Side-chain edits in a minibinder against a bacterial DUF695 protein

The target is a bacterial DUF695 domain-containing protein, possibly one domain of it. Its site combines an exposed strand, hydrophobic patches and charged helices and loops.

Target sequence: MAVRRVAVDWDDLEMALTSHMDEWAFYLDLRTGRVHMVPVFPSEGEDVELSEQEIDAGLAAEDLVPVEPFPSSLEYGWMVEFADSVAEQRLRGLLRVALDGRGAFRRFKNVLADHPDERARWFAYRDWHLRATLQLMSEDE

Starting 82-residue minibinder: MSKLFKVLRERIKKRLRFKFKKENGGEVDEEEVEKEALRILDKNGALEDMTREAPGEKMELLIDPKKWAHYMQGGLMDLLAQ

Predicted complex (target, then binder):
């Protein structure tokens, strides 16, 4: 069976899963555990990390796999759960307001910028969820 | 500055330098590259993520390439519903 044991660079993978930048395509290199970041529509003559030919060959050989950002609804749900877990009433209310409507991700993070302990707790909470989700995607030994 | 911020910012800036060079006849204004990179990061909510310390660690995964591709092409939410 074609299961690959890969020691993935966490910083690379976290970036690819959470960035939501639709101008970039991400490919996890199963040989190295690194993520390649290439433009979706490269300009003529642009120097890119991987050519289309290299991508096609890597995908066909199963040396590369695509990485898409996790659905925004998933991270949004984690933000709502986190906001509801905040003990201080004023901060909890600010986070709930921040999550209402478009631009919620940016506003949520901006509110936390003024609350460093809760900001650190948020990133640990998100990190836990990202890893738990990835473990569900991983094969069992 | 965290490793995550440096990596993401530099990859975005490399792309912008090429784009601006092509659009502006070879010259690249680094101040404008930096300003546009920060705008992109802020728009995507990544700016605050960039200030945290990157853990710099590896995560071991047992990847089936076909299942992984399926998860990335819309199959993840089906997996999570189980």
């Amino acid at each position: 069976m074609a299961v690959r044991r890969v020691a993935v660079d966490w910083d690379d993978l976290e970036m690819a899963l959470t960035s939501h930048m639709d101008e970039w395509a991400f490919y996890l290199d199963l040989r190295t555990g690194r993520v390649h970041m290439v433009p979706v529509f490269p300009s003529e003559g642009e120097d890119v990390e991987l050519s289309e030919q290299e991508i096609d060959a890597g995908l066909a050989a199963e040396d590369l796999v695509p990485v898409e950002p996790f659905p925004s609804s998933l991270e949004y749900g984690w933000m709502v759960e986190f906001a509801d877990s905040v003990a201080e009433q004023r901060l909890r209310g600010l986070l709930r307001v921040a999550l209402d409507g478009r631009g919620a991700f940016r506003r949520f993070k901006n509110v936390l910028a003024d609350h460093p302990d809760e900001r650190a707790r948020w990133f640990a909470y998100r990190d836990w969820h990202l890893r738990a989700t990835l473990q569900l995607m991983s094969e069992d030994e | 500055m965290s490793k995550l911020f440096k990596v993401l910012r530099e990859r975005i800036k490399k792309r912008l330098r090429f784009k601006f060079k092509k659009e502006n006849g070879g010259e690249v204004d680094e101040e404008e590259v930096e300003k546009e990179a920060l705008r992109i990061l802020d728009k995507n909510g990544a700016l605050e993520d960039m200030t945290r310390e990157a853990p710099g660690e590896k995560m071991e995964l047992l990847i089936d390439p076909k299942k992984w591709a399926h998860y990335m092409q819309g199959g993840l939410m089906d997996l999570l519903a189980q």

All structures and outcomes here come from computational prediction, not from an assay. Each step edits the parent sequence, the best binder so far. Edited residues are the binder's, and the partners they touch are the target's.

Step 1. F18→K and E60→T replace a phenylalanine against target G45 and E46 and a glutamate salt-bridged to R5. The pair likely favors complex formation and is carried forward. T60 still rests on R5, while K18 only grazes E44. The bridge seems dispensable, but these contacts do not explain the gain.

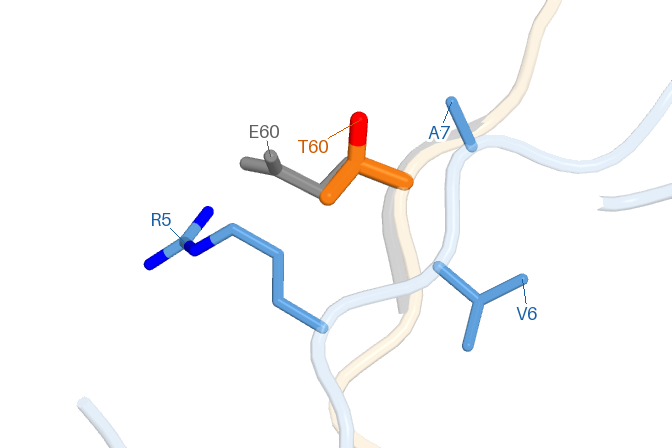
E60→T near target R5, V6 and A7, with the old side chain gray, the new orange and target residues blue. These views use one predicted model apiece and draw its polar contacts as dashes; some don't hold up in repeat predictions, and the text doesn't count them.

Step 2. L4→V shortens a leucine nestled among target D12, M15, F26, V35 and M37; R15→M replaces an arginine touching W24 and bridging E46. The predicted verdict is destabilizing for binding. V4 reaches only M15 and M37, and the new methionine has no stable partner. Lost packing, lost charge or both may be responsible.

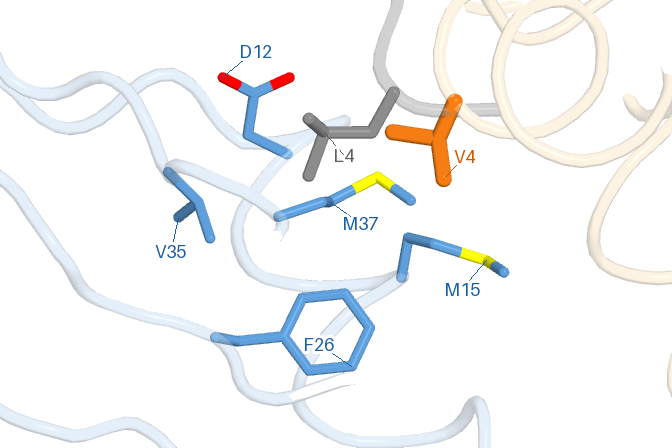
L4→V among target D12, M15, F26, V35 and M37.

Step 3. K3→L alters a lysine bonded to target D9 and D12, and R52→D an arginine bridging E14 and touching F123. The variant is expected to perform worse than the parent sequence. L3 makes little contact and D52 none that lasts, suggesting that this acidic surface prefers positive partners.

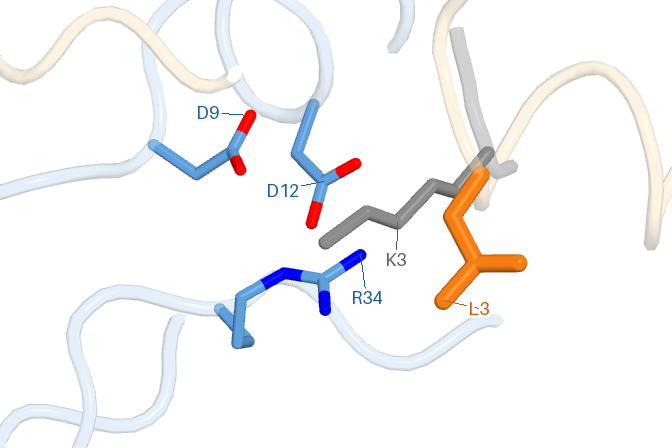
K3→L near target D9, D12 and R34.

Step 4. L4→R revisits the leucine on the target's M15 patch, while G45→D changes a glycine skimming R106 and K109. Together they likely disfavor complex formation. Binder R4 bridges E14 and keeps M15 but leaves F26, V35 and M37; D45 hardly engages. A salt bridge may be poor compensation for hydrophobic packing.

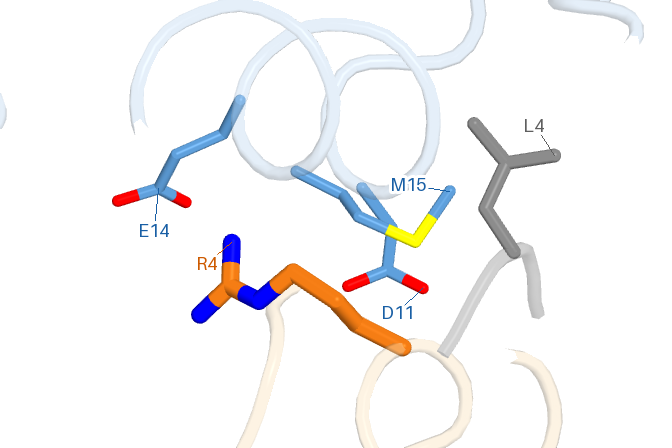
L4→R near target D11, E14 and M15, with the old binder laid onto the new pose.

Step 5. N44→G changes a residue brushing target F105, R106 and K109, and L62→D one lying against R5, E139 and E141. The computed verdict is stabilizing, and both edits are kept. G44 forms a backbone hydrogen bond with H20, and D62 bridges R5. Glycine's flexibility or the matched charges could explain the gain.

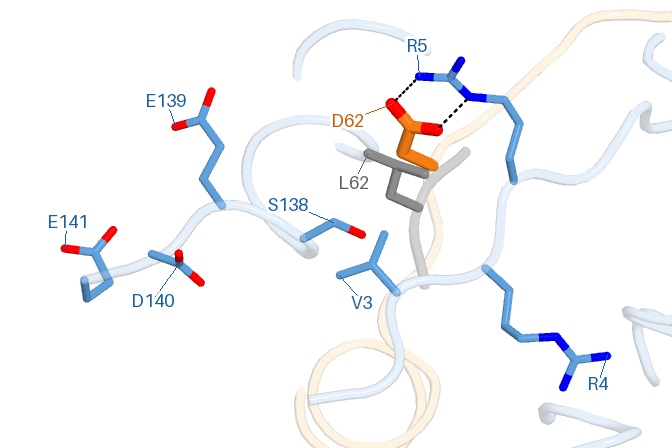
L62→D near target R5, S138, E139 and E141.

Step 6. F5→Y adds a hydroxyl to a ring on target M15, and L80→A trims a leucine touching L74 and T133. The variant is predicted to trail the parent sequence. Y5 scarcely reaches M15 and A80 loses T133, so reduced hydrophobic contact is a plausible cause.

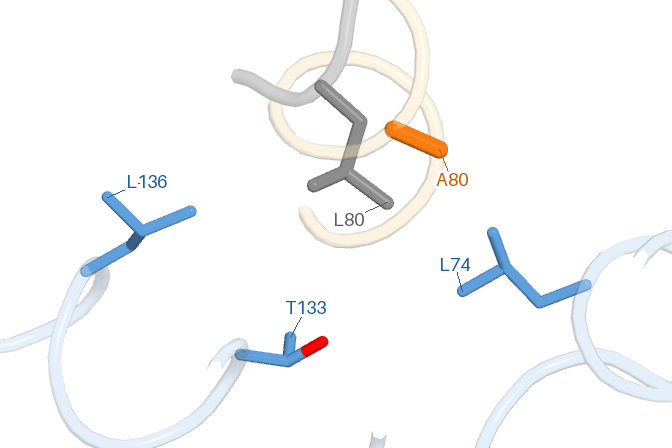
L80→A near target L74, T133 and L136.

Step 7. D49→H replaces an aspartate against target M15, and T51→W a threonine hydrogen-bonded to R119. The pair likely favors complex formation and joins the parent sequence. H49 stays on M15, while W51 lies against R119 and F123. Removing a charge beside methionine or adding aromatic packing may help; this step cannot separate them.

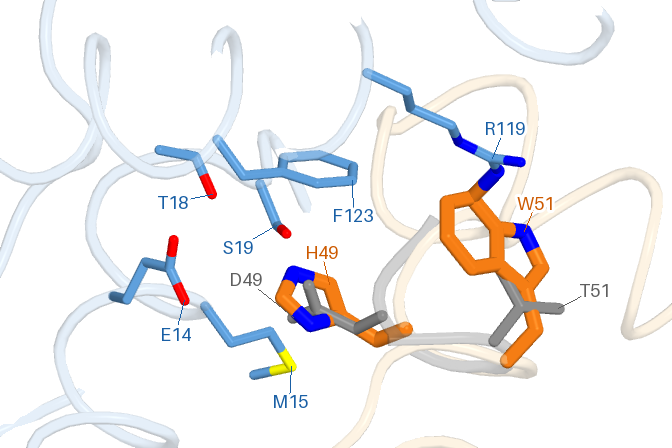
D49→H and T51→W near target M15, R119 and F123.

Step 8. R15→H changes an arginine now engaging target E23, E46, W24 and F41; K58→R changes a lysine on A7 and D9. The modelled verdict is destabilizing. R58 gains hydrogen bonds to the A7 and T32 backbones but drops the D9 bridge, and H15 holds no lasting contact. Histidine is probably too short and weakly charged to replace arginine here.

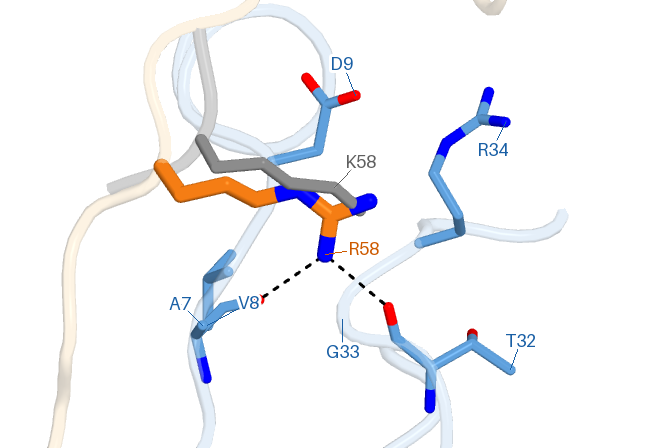
K58→R near target A7, V8, D9 and T32.

Step 9. W51→E replaces the ring on target R119 and F123, and P55→T a proline grazing D11. The variant is predicted to perform on par with the parent sequence, which stays. E51 bridges R119 and T55 hydrogen-bonds to D11, perhaps offsetting the lost packing.

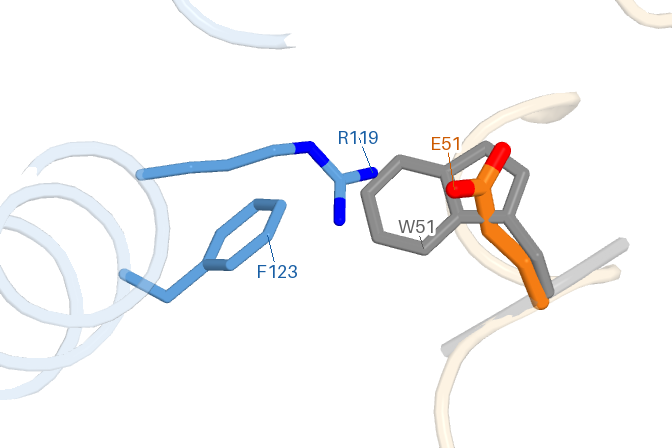
W51→E beside target R119 and F123.

Step 10. S2→N changes a serine touching target D11 and D12, and G56→N a glycine whose backbone bonds to D11. They likely leave complex formation unaffected and are not kept. N2 finds the D11 backbone and M15, while N56 preserves the backbone bond, apparently an even exchange.

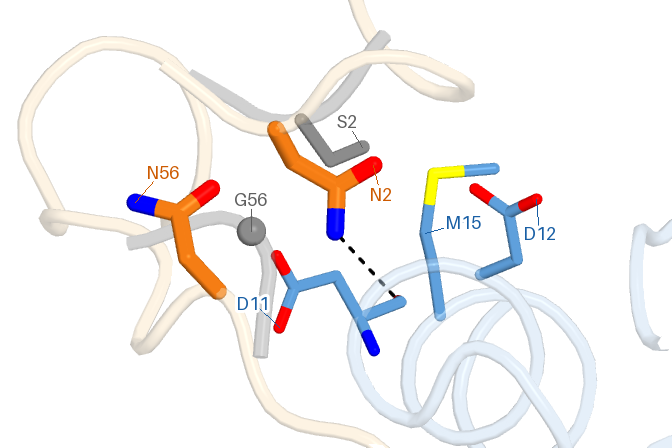
S2→N and G56→N near target D11, D12 and M15.

Step 11. W51→D and P55→T again alter the tryptophan on target R119 and F123 and the proline near D11. The predicted verdict is neutral, so neither is adopted. D51 bridges R119 and T55 bonds to D11, suggesting that the acid's length matters little.

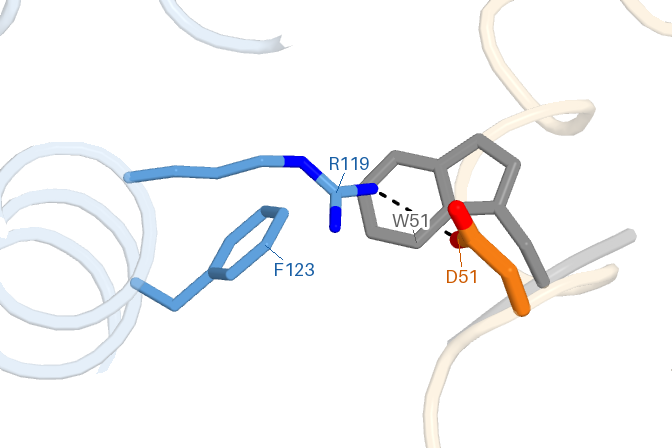
W51→D beside target R119 and F123.

Step 12. P55→T, beside target D11, comes with T60→E, which restores glutamate where threonine rests on R5. The variant is expected to match the parent sequence, which stands. T55 bonds to D11, and E60 bridges R5 and touches A7. With binder D62 available to R5, another acid may be redundant.

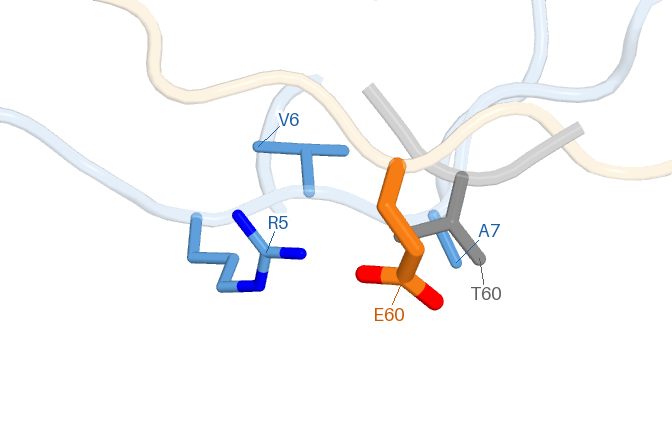
T60→E near target R5, V6 and A7.

Step 13. G56→K and D64→S change residues whose backbones bond to target D11 and S138, respectively. Complex formation is likely unaffected, and neither edit is kept. K56 bridges D11, while S64 leaves S138 and merely brushes A2 and V3. Gain and loss may cancel.

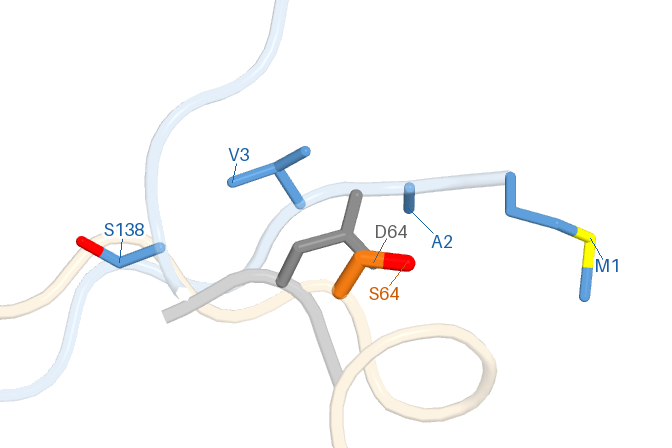
D64→S near target A2, V3 and S138.

Step 14. W51→T reverts the residue on target R119 and F123, alongside P55→T near D11. The computed verdict is neutral, leaving the parent sequence unchanged. The threonines hydrogen-bond to R119 and D11, respectively. This hints that binder H49 mattered in step 7, although T55 could be compensating for the missing ring.

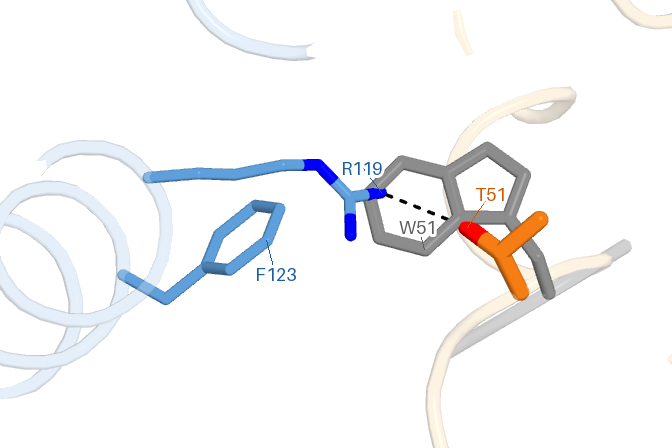
W51→T beside target R119 and F123.

Step 15. M59→I changes a strand residue paired with target V8 and touching W10 and R131; T60→I changes its neighbor on R5. Predicted performance is level with the parent sequence, which is retained. Those contacts survive and I60 adds A7, probably because branched isoleucine suits a strand.

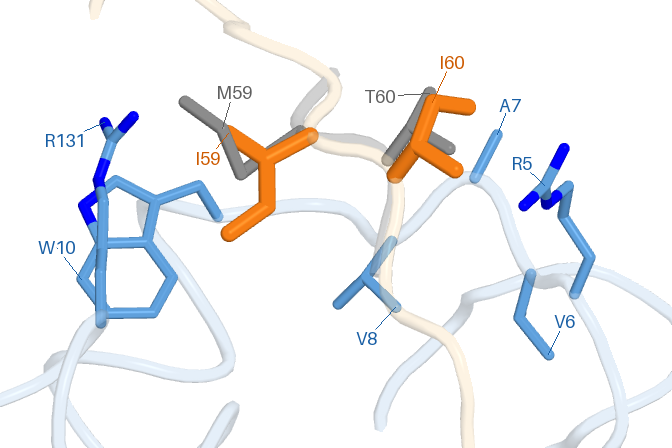
M59→I and T60→I near target R5, A7, V8, W10 and R131.

Step 16. E57→R reverses the charge of a residue backbone-paired with target W10, and T60→L replaces the threonine on R5. They likely leave complex formation unaffected and are not adopted. R57 bridges D11, E14 and D127, and L60 adds A7, but binder W51 loses its packing. That loss, or the cost of stripping water from charges, may absorb the benefit.

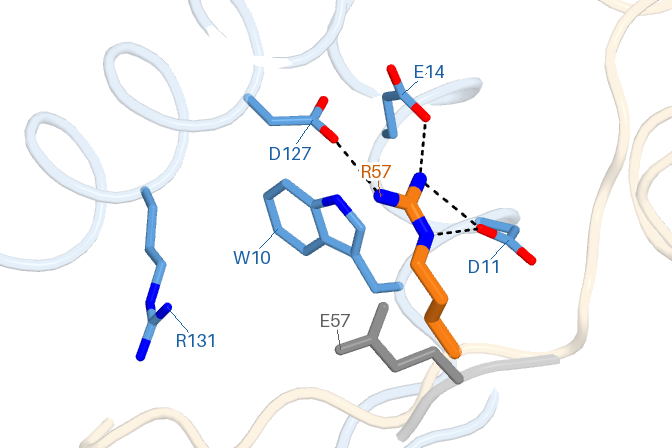
E57→R near target W10, D11, E14 and D127.

The best design comes from step 7 and carries F18→K, N44→G, D49→H, T51→W, E60→T and L62→D. Its predicted binding ranks far above the start's, and its interface is modelled with confidence.

Final sequence: MSKLFKVLRERIKKRLRKKFKKENGGEVDEEEVEKEALRILDKGGALEHMWREAPGEKMTLDIDPKKWAHYMQGGLMDLLAQ

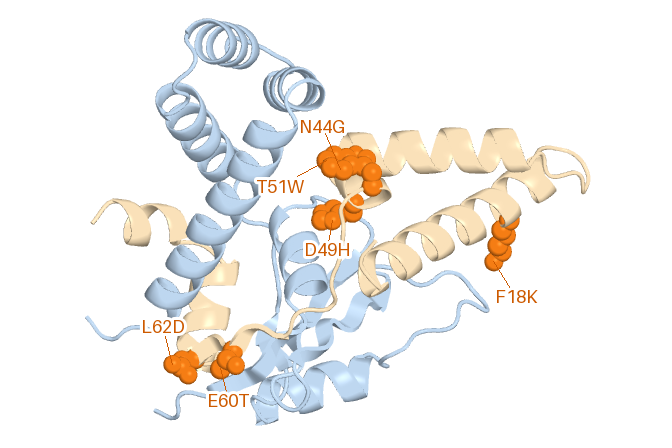
The final complex, with the target pale blue, the binder pale orange and side chains that differ from the start as orange spheres.

The predictions favor a binder whose strand pairs with target R4, V6 and V8, flanked by hydrophobic helices. Binder L4, F5 and L8 cover the patch around target M15, while binder W68, M72, L76 and L80 cover the surface around target T133 and M137. Of these, only positions 4, 5 and 80 are varied, and variants with smaller or more polar residues there fare worse.

They also favor keeping binder K3, R15 and R52 positive opposite the target's acids, with glycine at 44, aspartate at 62 and histidine at 49. Binder positions 51 and 60 tolerate varied side chains, and extra polar contacts from 55 to 57 bring no clear gain. Because the edits come in pairs, each preference is an inference, but the predictions argue against trimming the hydrophobic anchors, charging position 4 or removing those positive charges.